# Interface mutations in a nanobody against a thioesterase domain-containing protein

The target is a thioesterase domain-containing protein.

Target sequence: MSEKLKDFHVVEEMPVRWGDMDARGHVNNTIYYRYFESSRIALFRLLKIYEEPTTVRIGPILSFQSCYYKAPLTYPDTIYIGAKIVNIEESKIIIKHSIMSKKLNRKAAEGEAHMVWYDYEHQKKAIIPDDLKQEILKLMV

Starting nanobody, numbered sequentially rather than by an antibody scheme: DVQLQASGGGSVQAGGSLRLSCVASQNVSSFNSVGWYRQVPGSQRERVALIFKTYITYAGSVEGRFTISRDNAKNSIYLQMNNLKPEDSAVYYCRAFDDGIYWGQGTQVTVSS

Co-folded model of the target and the binder:
């Protein structure tokens, strides 16, 4: 059920910022999705999806995500955020996320994101380009 | 704990070559991910090359010029850098991860016009 960080395609390292916390003194639940996003962007850059974000005509858009909260994060801390593609379909990939807290030495959260390929210019669903699909399949082996 | 020791930096003229080495304190085959990153002052550290299991990828700016490799017998990770350009000047860091992220110390690469 839990997976080790070494099996994640990318792992990002970042500090928990003081301003990420809410009035109760823990990182706000919505901020965890920004942490996930950081690792997802790193994964896309590894696959060369985001060379110029403002000029991308066909690319992934988020259709669903979830987060299971395992431990509260607090400032100061260093976190490791993993992103791993676990499924690929004609127009969609599913990415699993995990956050490890260095201070707590344990998993703090895990989640999932569904990314659908979209033609931003024509505002419609698109197929994952064949060359990118092959790169993703190589990464997943 | 894992220790990584990077070396091979130096000064070269544009068009030259350098080979960076990174020696690990444990068997490098135990890491699913090994890579090289670089940083110029005032910028974030950026990925240059990565091996994830058998998958290899490069930053677009270095593709075709740089080659990452792993030698399990020598517990080493290499970055062969050919046709160097002034914009390749940076401090280069090797990185490995397993259940944690491990960084080597930086090695300076300076490419002059």
């Amino acid at each position: 059920m839990s997976e080790k960080l070494k099996d994640f395609h990318v792992v990002e390292e970042m500090p928990v910022r003081w301003g990420d916390m809410d009035a109760r003194g823990h990182v706000n639940n919505t901020i965890y999705y920004r942490y996930f996003e950081s690792s997802r962007i790193a994964l896309f850059r590894l696959l060369k999806i985001y060379e110029e974000p403002t000029t991308v005509r066909i690319g992934p858009i988020l259709s669903f995500q979830s987060c299971y909260y395992k431990a509260p994060l607090t400032y100061p801390d260093t976190i490791y955020i993993g992103a791993k593609i676990v499924n690929i379909e004609e127009s969609k990939i599913i990415i699993k996320h995990s956050i490890m807290s260095k201070k707590l030495n344990r998993k703090a959260a895990e989640g999932e994101a569904h990314m659908v390929w979209y033609d931003y210019e024509h505002q419609k669903k698109a197929i994952i380009p064949d060359d990118l699909k092959q790169e993703i399949l190589k990464l997943m082996v | 704990d894992v220790q990584l020791q990077a070396s091979g930096g130096g000064s070269v003229q544009a068009g030259g070559s350098l080979r960076l080495s990174c020696v690990a304190s444990q068997n490098v085959s135990s890491f699913n991910s090994v890579g090289w990153y670089r940083q110029v002052p005032g910028s974030q550290r950026e990925r240059v090359a990565l091996i994830f299991k058998t998958y290899i990828t490069y930053a677009g700016s270095v593709e075709g010029r740089f080659t990452i490799s792993r030698d399990n017998a020598k517990n080493s990770i290499y970055l062969q850098m050919n046709n160097l350009k002034p914009e390749d000047s940076a401090v280069y860091y090797c990185r490995a991860f397993d259940d944690g992220i491990y960084w080597g110390q930086g090695t300076q690469v300076t490419v002059s016009s």

All structures and binding changes described here are computed predictions, not laboratory measurements.

## CDR2 and target L46 and L139

In step 1, given F52V and T57R, predicted binding drops sharply from that of the starting design, the first parent. Binder F52 originally lies against target D7, F8, H9 and L139, while binder T57 touches target L46 and hydrogen-bonds to its backbone. The variant cannot be placed reliably. Valine may be too short to span the ring's site, although the bulky, charged arginine could also contribute.

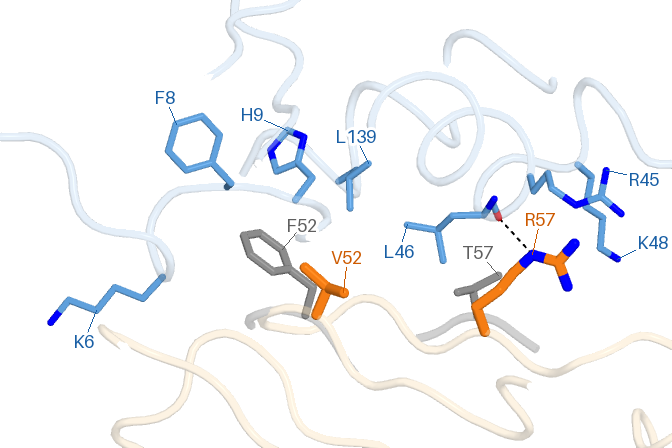
F52V and T57R near target F8, H9, L46 and L139, with old side chains gray, new ones orange and target residues blue. The close-ups each come from a single predicted structure, whose polar contacts are dashed; only those that persist from model to model count as bonds in the text.

Judged against the parent, step 2, F52Q with Y55R, confers greatly diminished predicted binding. Binder Y55 normally rests on target L46, K138 and L139 and hydrogen-bonds to E135. No dependable binding mode emerges, suggesting that flexible polar side chains replace this pair of rings poorly on a partly hydrophobic surface.

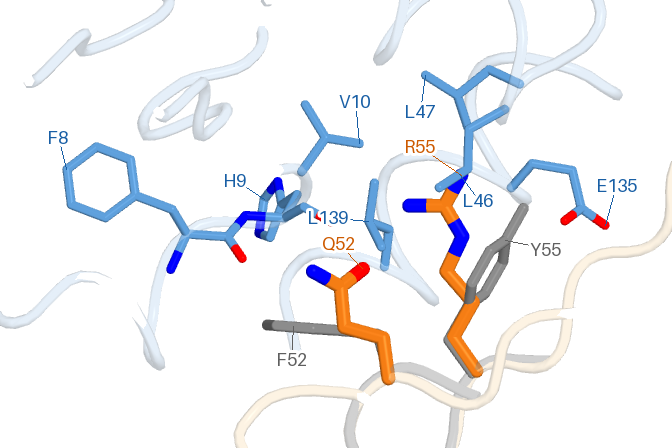
F52Q and Y55R, overlaid on the parent's pose, near target F8, L46, E135 and L139.

## CDR1, CDR3 and the target's N-terminal segment

In step 3, the N32R and I101L variant's modelled grip is looser than before. Binder N32 hydrogen-bonds to target D7 and the K6 backbone; arginine forms a salt bridge with D7 and still touches K6, but gives up the backbone bond. At binder position 101, leucine keeps target Y80 and loses V11. The new charge pair is evidently not enough, and either mutation could be responsible.

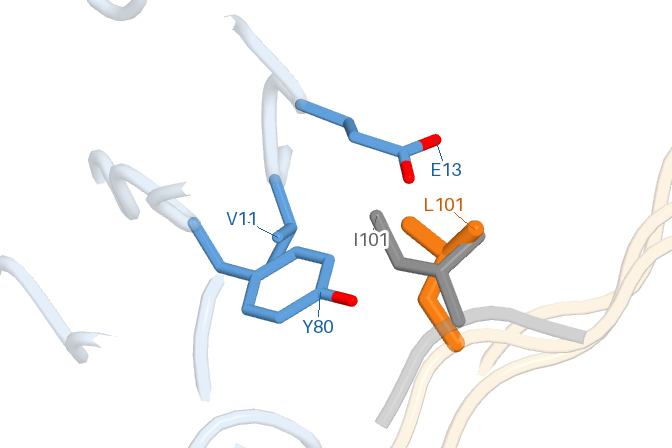
I101L near target V11, E13 and Y80.

Step 4, F97M with D99I, yields a binder expected to grip far less firmly than the parent. Binder F97 sits against target L5, K6 and V11, whereas binder D99 only grazes L5. The mutations trade a rigid ring for a flexible chain and make a peripheral acid hydrophobic. The variant's placement is too uncertain to show which matters.

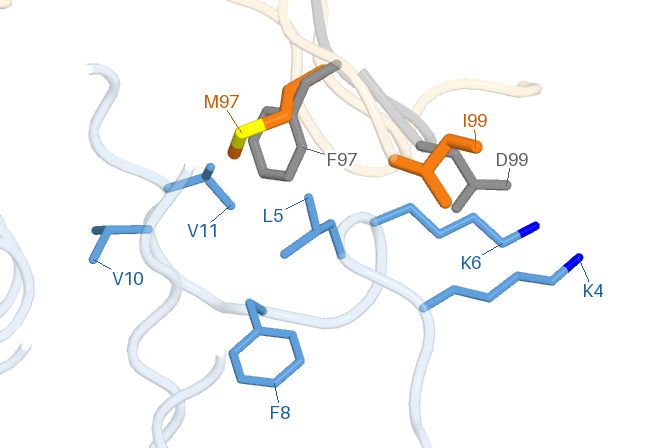
F97M and D99I, overlaid on the parent's pose, near target L5, K6 and V11.

For step 5, R95W with D99Q, predicted binding is essentially unaffected. The hydrogen bond from binder R95 to the target V11 backbone is lost, tryptophan finds no stable partner, and Q99 merely brushes target K4. That hydrogen bond therefore appears dispensable. Neither mutation is kept.

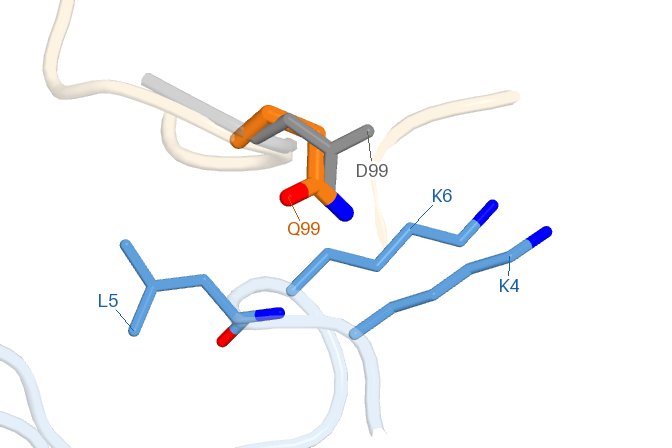
D99Q near target K4, L5 and K6.

## Contacts across the three loops

The model suggests that step 6, N32A with F52N, greatly loosens binding. Alanine cannot make the side-chain hydrogen bonds of binder N32 to target K6 and D7, and asparagine at 52 offers target F8 and L139 little nonpolar surface. Either loss could explain why no credible complex is predicted.

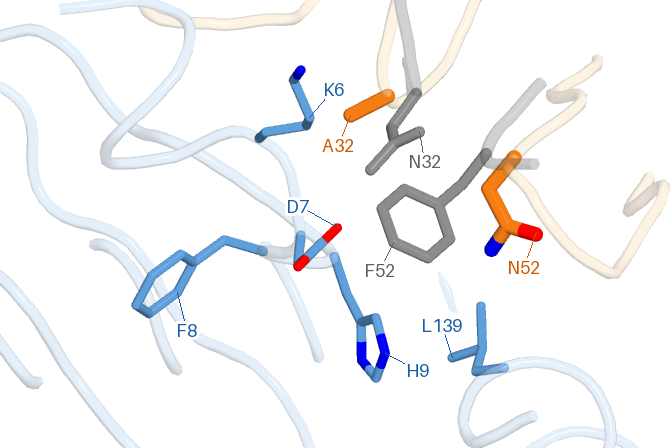
N32A and F52N near target K6, D7, F8, H9 and L139.

Given L50K and F97W in step 7, predicted binding drops steeply. In the parent, binder L50 makes a hydrophobic contact with target L46. Lysine would bring a charge there, and tryptophan might crowd the site formed by target L5, K6 and V11. Without a trustworthy structure, both explanations remain tentative.

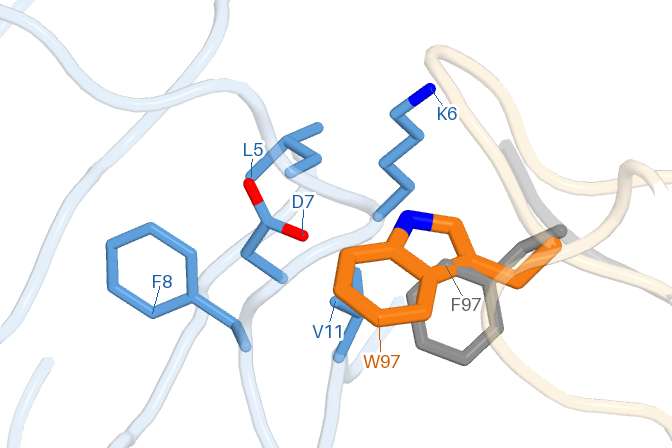
F97W, overlaid on the parent's pose, near target L5, K6 and V11.

Relative to the parent, step 8, L50I with Y55L, confers much weaker computed binding. Both original binder residues touch target L46, and the variant has no well-defined position. Hydrophobicity alone seems insufficient: isoleucine branches differently, and leucine lacks both tyrosine's ring and the hydroxyl that can bond to target E135.

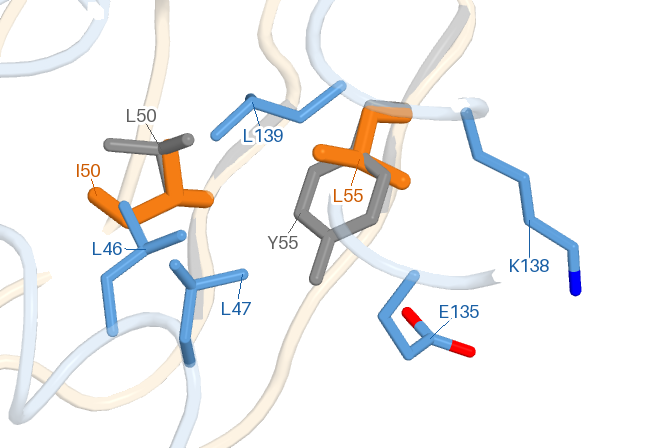
L50I and Y55L, overlaid on the parent's pose, near target L46, E135, K138 and L139.

In step 9, the F52I and K53R variant's predicted grip is looser than the parent's. Binder I52 reaches target L46 and L139 but leaves D7, F8 and H9, while binder R53 makes only glancing contacts. Binder N32 also loses its bond to target D7, and L50 separates from target L46. Isoleucine appears to cover only one side of the site that phenylalanine bridges.

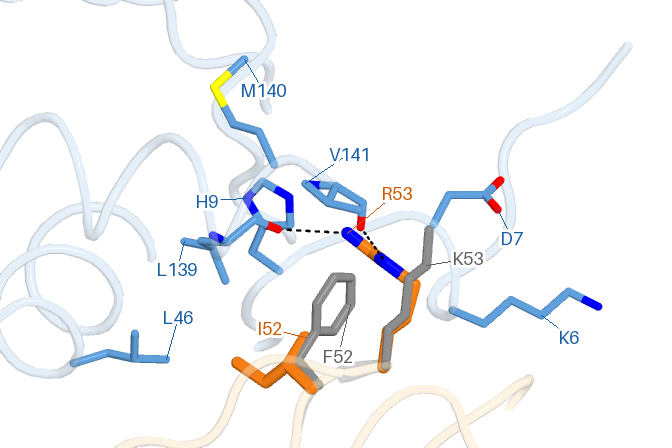
F52I and K53R near target D7, H9, L46, L139 and V141.

Step 10, N32M with D98R, yields a binder predicted to hold the target far less firmly. Methionine removes the amide of binder N32 beside target K6 and D7. Binder D98 pairs with target K6 through the backbone, which arginine could also do, but its positive charge might repel that lysine. The variant docks too uncertainly to separate these effects.

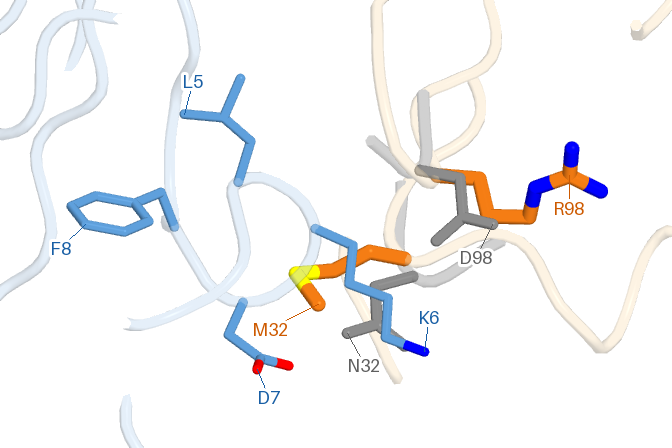
N32M and D98R, overlaid on the parent's pose, near target K6 and D7.

For step 11, F52L with T57S, the computed result is much poorer binding. Binder L52 retains only target H9, the nanobody shifts, and N32 loses its bond to target D7. Binder S57 preserves both of threonine's interactions with target L46, so loss of the ring is the likelier cause.

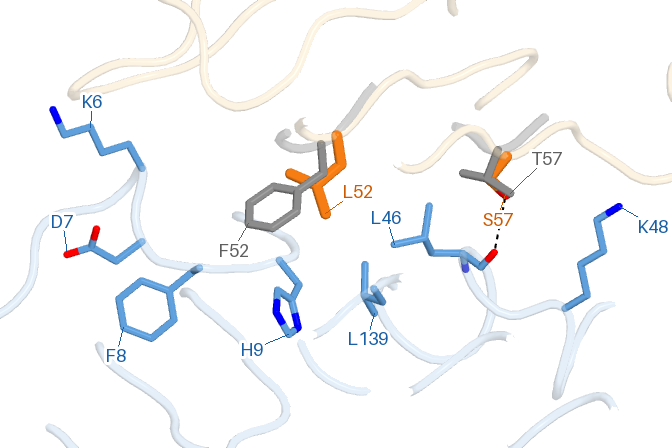
F52L and T57S near target D7, F8, H9, L46 and L139.

The model suggests that step 12, Y55I with Y58E, loosens binding severely. Isoleucine cannot reproduce the ring of binder Y55 or its bond to target E135. Binder Y58 bonds to target K48 through its own backbone, which glutamate could preserve, so position 55 is the stronger suspect. No reliable structure is available to confirm this.

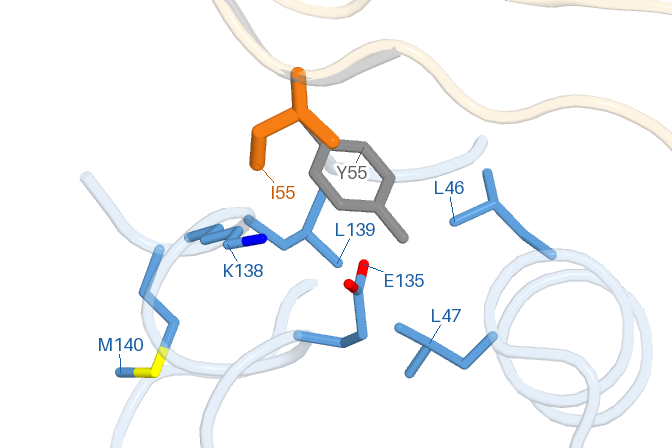
Y55I, overlaid on the parent's pose, near target L46, E135, K138 and L139.

## CDR3 side chains and the CDR2 hydroxyls

Given F97L and D99E in step 13, predicted binding rises. Binder L97 keeps the ring's contacts with target L5, K6 and V11, and binder E99 still only skims L5. Elsewhere, binder T57 loses its hydrogen bond to the target L46 backbone. Leucine may fit its site more comfortably, but the contacts do not explain the gain. Both mutations pass into the new parent.

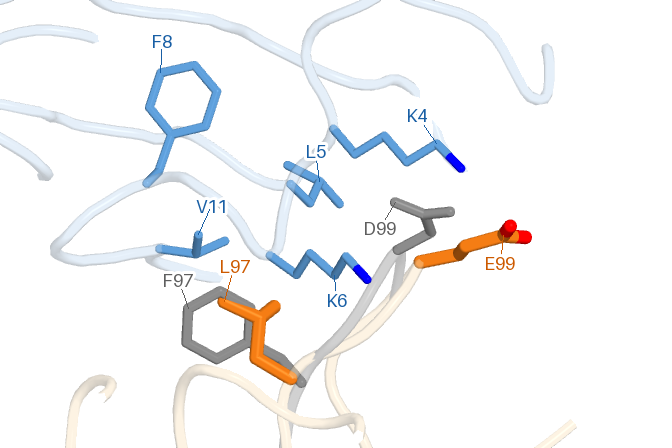
F97L and D99E near target K4, L5, K6 and V11.

Compared with this parent, step 14, Y55F with T57N, confers greatly reduced predicted binding. Binder F55 contacts target L46, K138 and L139 but cannot hydrogen-bond to E135, while binder N57 gains a bond to the L46 backbone. Binder W103 also gains one to target E13, but binder N32 and R47 lose theirs to target D7 and R45, and F52 leaves D7. The missing tyrosine hydroxyl is a plausible cause, though it is not tested alone.

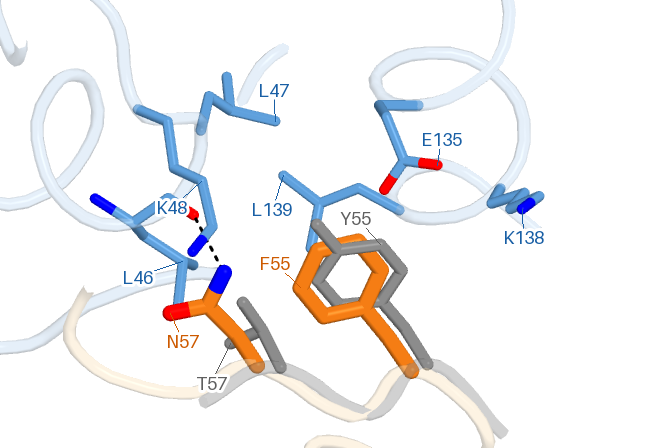
Y55F and T57N near target L46, E135, K138 and L139.

In step 15, the T57S and I101L variant's modelled grip is tighter than before. Binder S57 restores the hydrogen bond to the target L46 backbone, and binder L101 keeps target Y80 while releasing V11 and E13. Binder E99 now forms a salt bridge with target K4 and W103 bonds to target E13, although N32 loses its bond to target D7. The new polar contacts may outweigh the losses. Both mutations are kept, and their success together suggests that their earlier partners, N32R and F52L, drove the declines in steps 3 and 11.

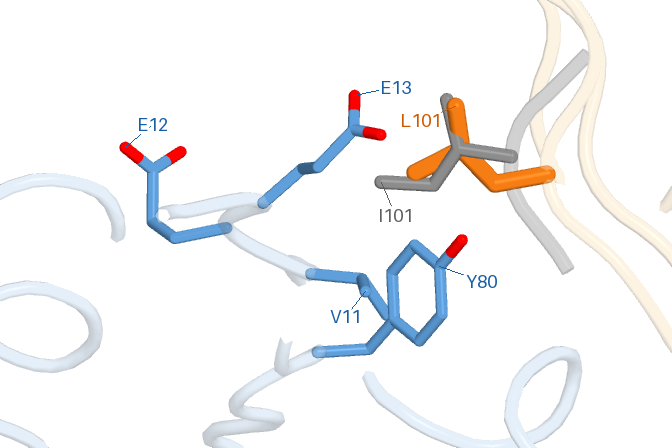
I101L near target V11, E13 and Y80.

Step 16, L50V with L101K, yields a binder expected to grip far less firmly than the parent. Valine may fall short of target L46, and lysine replaces a hydrophobic contact on target Y80 with a charged chain. The model settles on no convincing arrangement, leaving both explanations open.

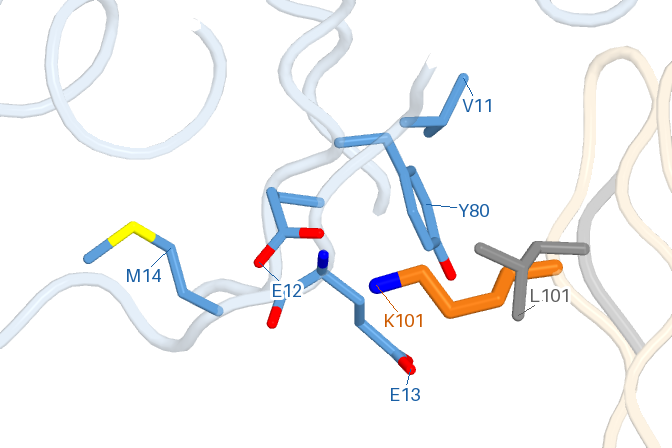
L101K, overlaid on the parent's pose, near target V11, E13 and Y80.

## The complete interface

The best design comes from step 15 and carries T57S, F97L, D99E and I101L. It is predicted to bind far better than the starting nanobody, through a confidently modelled interface.

Final sequence: DVQLQASGGGSVQAGGSLRLSCVASQNVSSFNSVGWYRQVPGSQRERVALIFKTYISYAGSVEGRFTISRDNAKNSIYLQMNNLKPEDSAVYYCRALDEGLYWGQGTQVTVSS

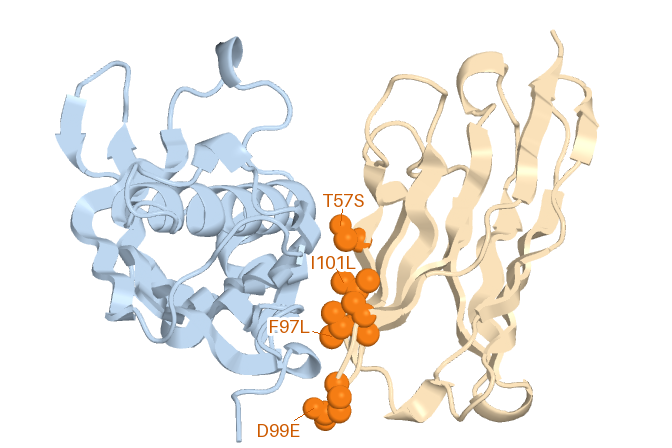
The final complex, with the target pale blue, the binder pale orange and the T57S, F97L, D99E and I101L side chains as orange spheres.

Mutations were always paired, so preferences at single positions are inferences. In CDR2, the predictions favor phenylalanine at 52 to bridge target F8, H9 and L139, and tyrosine at 55 to cover target K138 and L139 while bonding to E135. Target L46 suits leucine at binder position 50 and a small hydroxyl side chain at 57 for its backbone.

Along the target's N-terminal segment, they favor binder N32 and D98 against the K6 backbone, leucine at 97 against L5 and V11, and glutamate at 99 near K4, with leucine at 101 on target Y80. Binder R95 appears replaceable. The predictions argue against removing the ring at 52 or 55, dropping the hydroxyl at 55, placing β-branched residues at 50, or introducing positive charge at 32, 50, 98 or 101.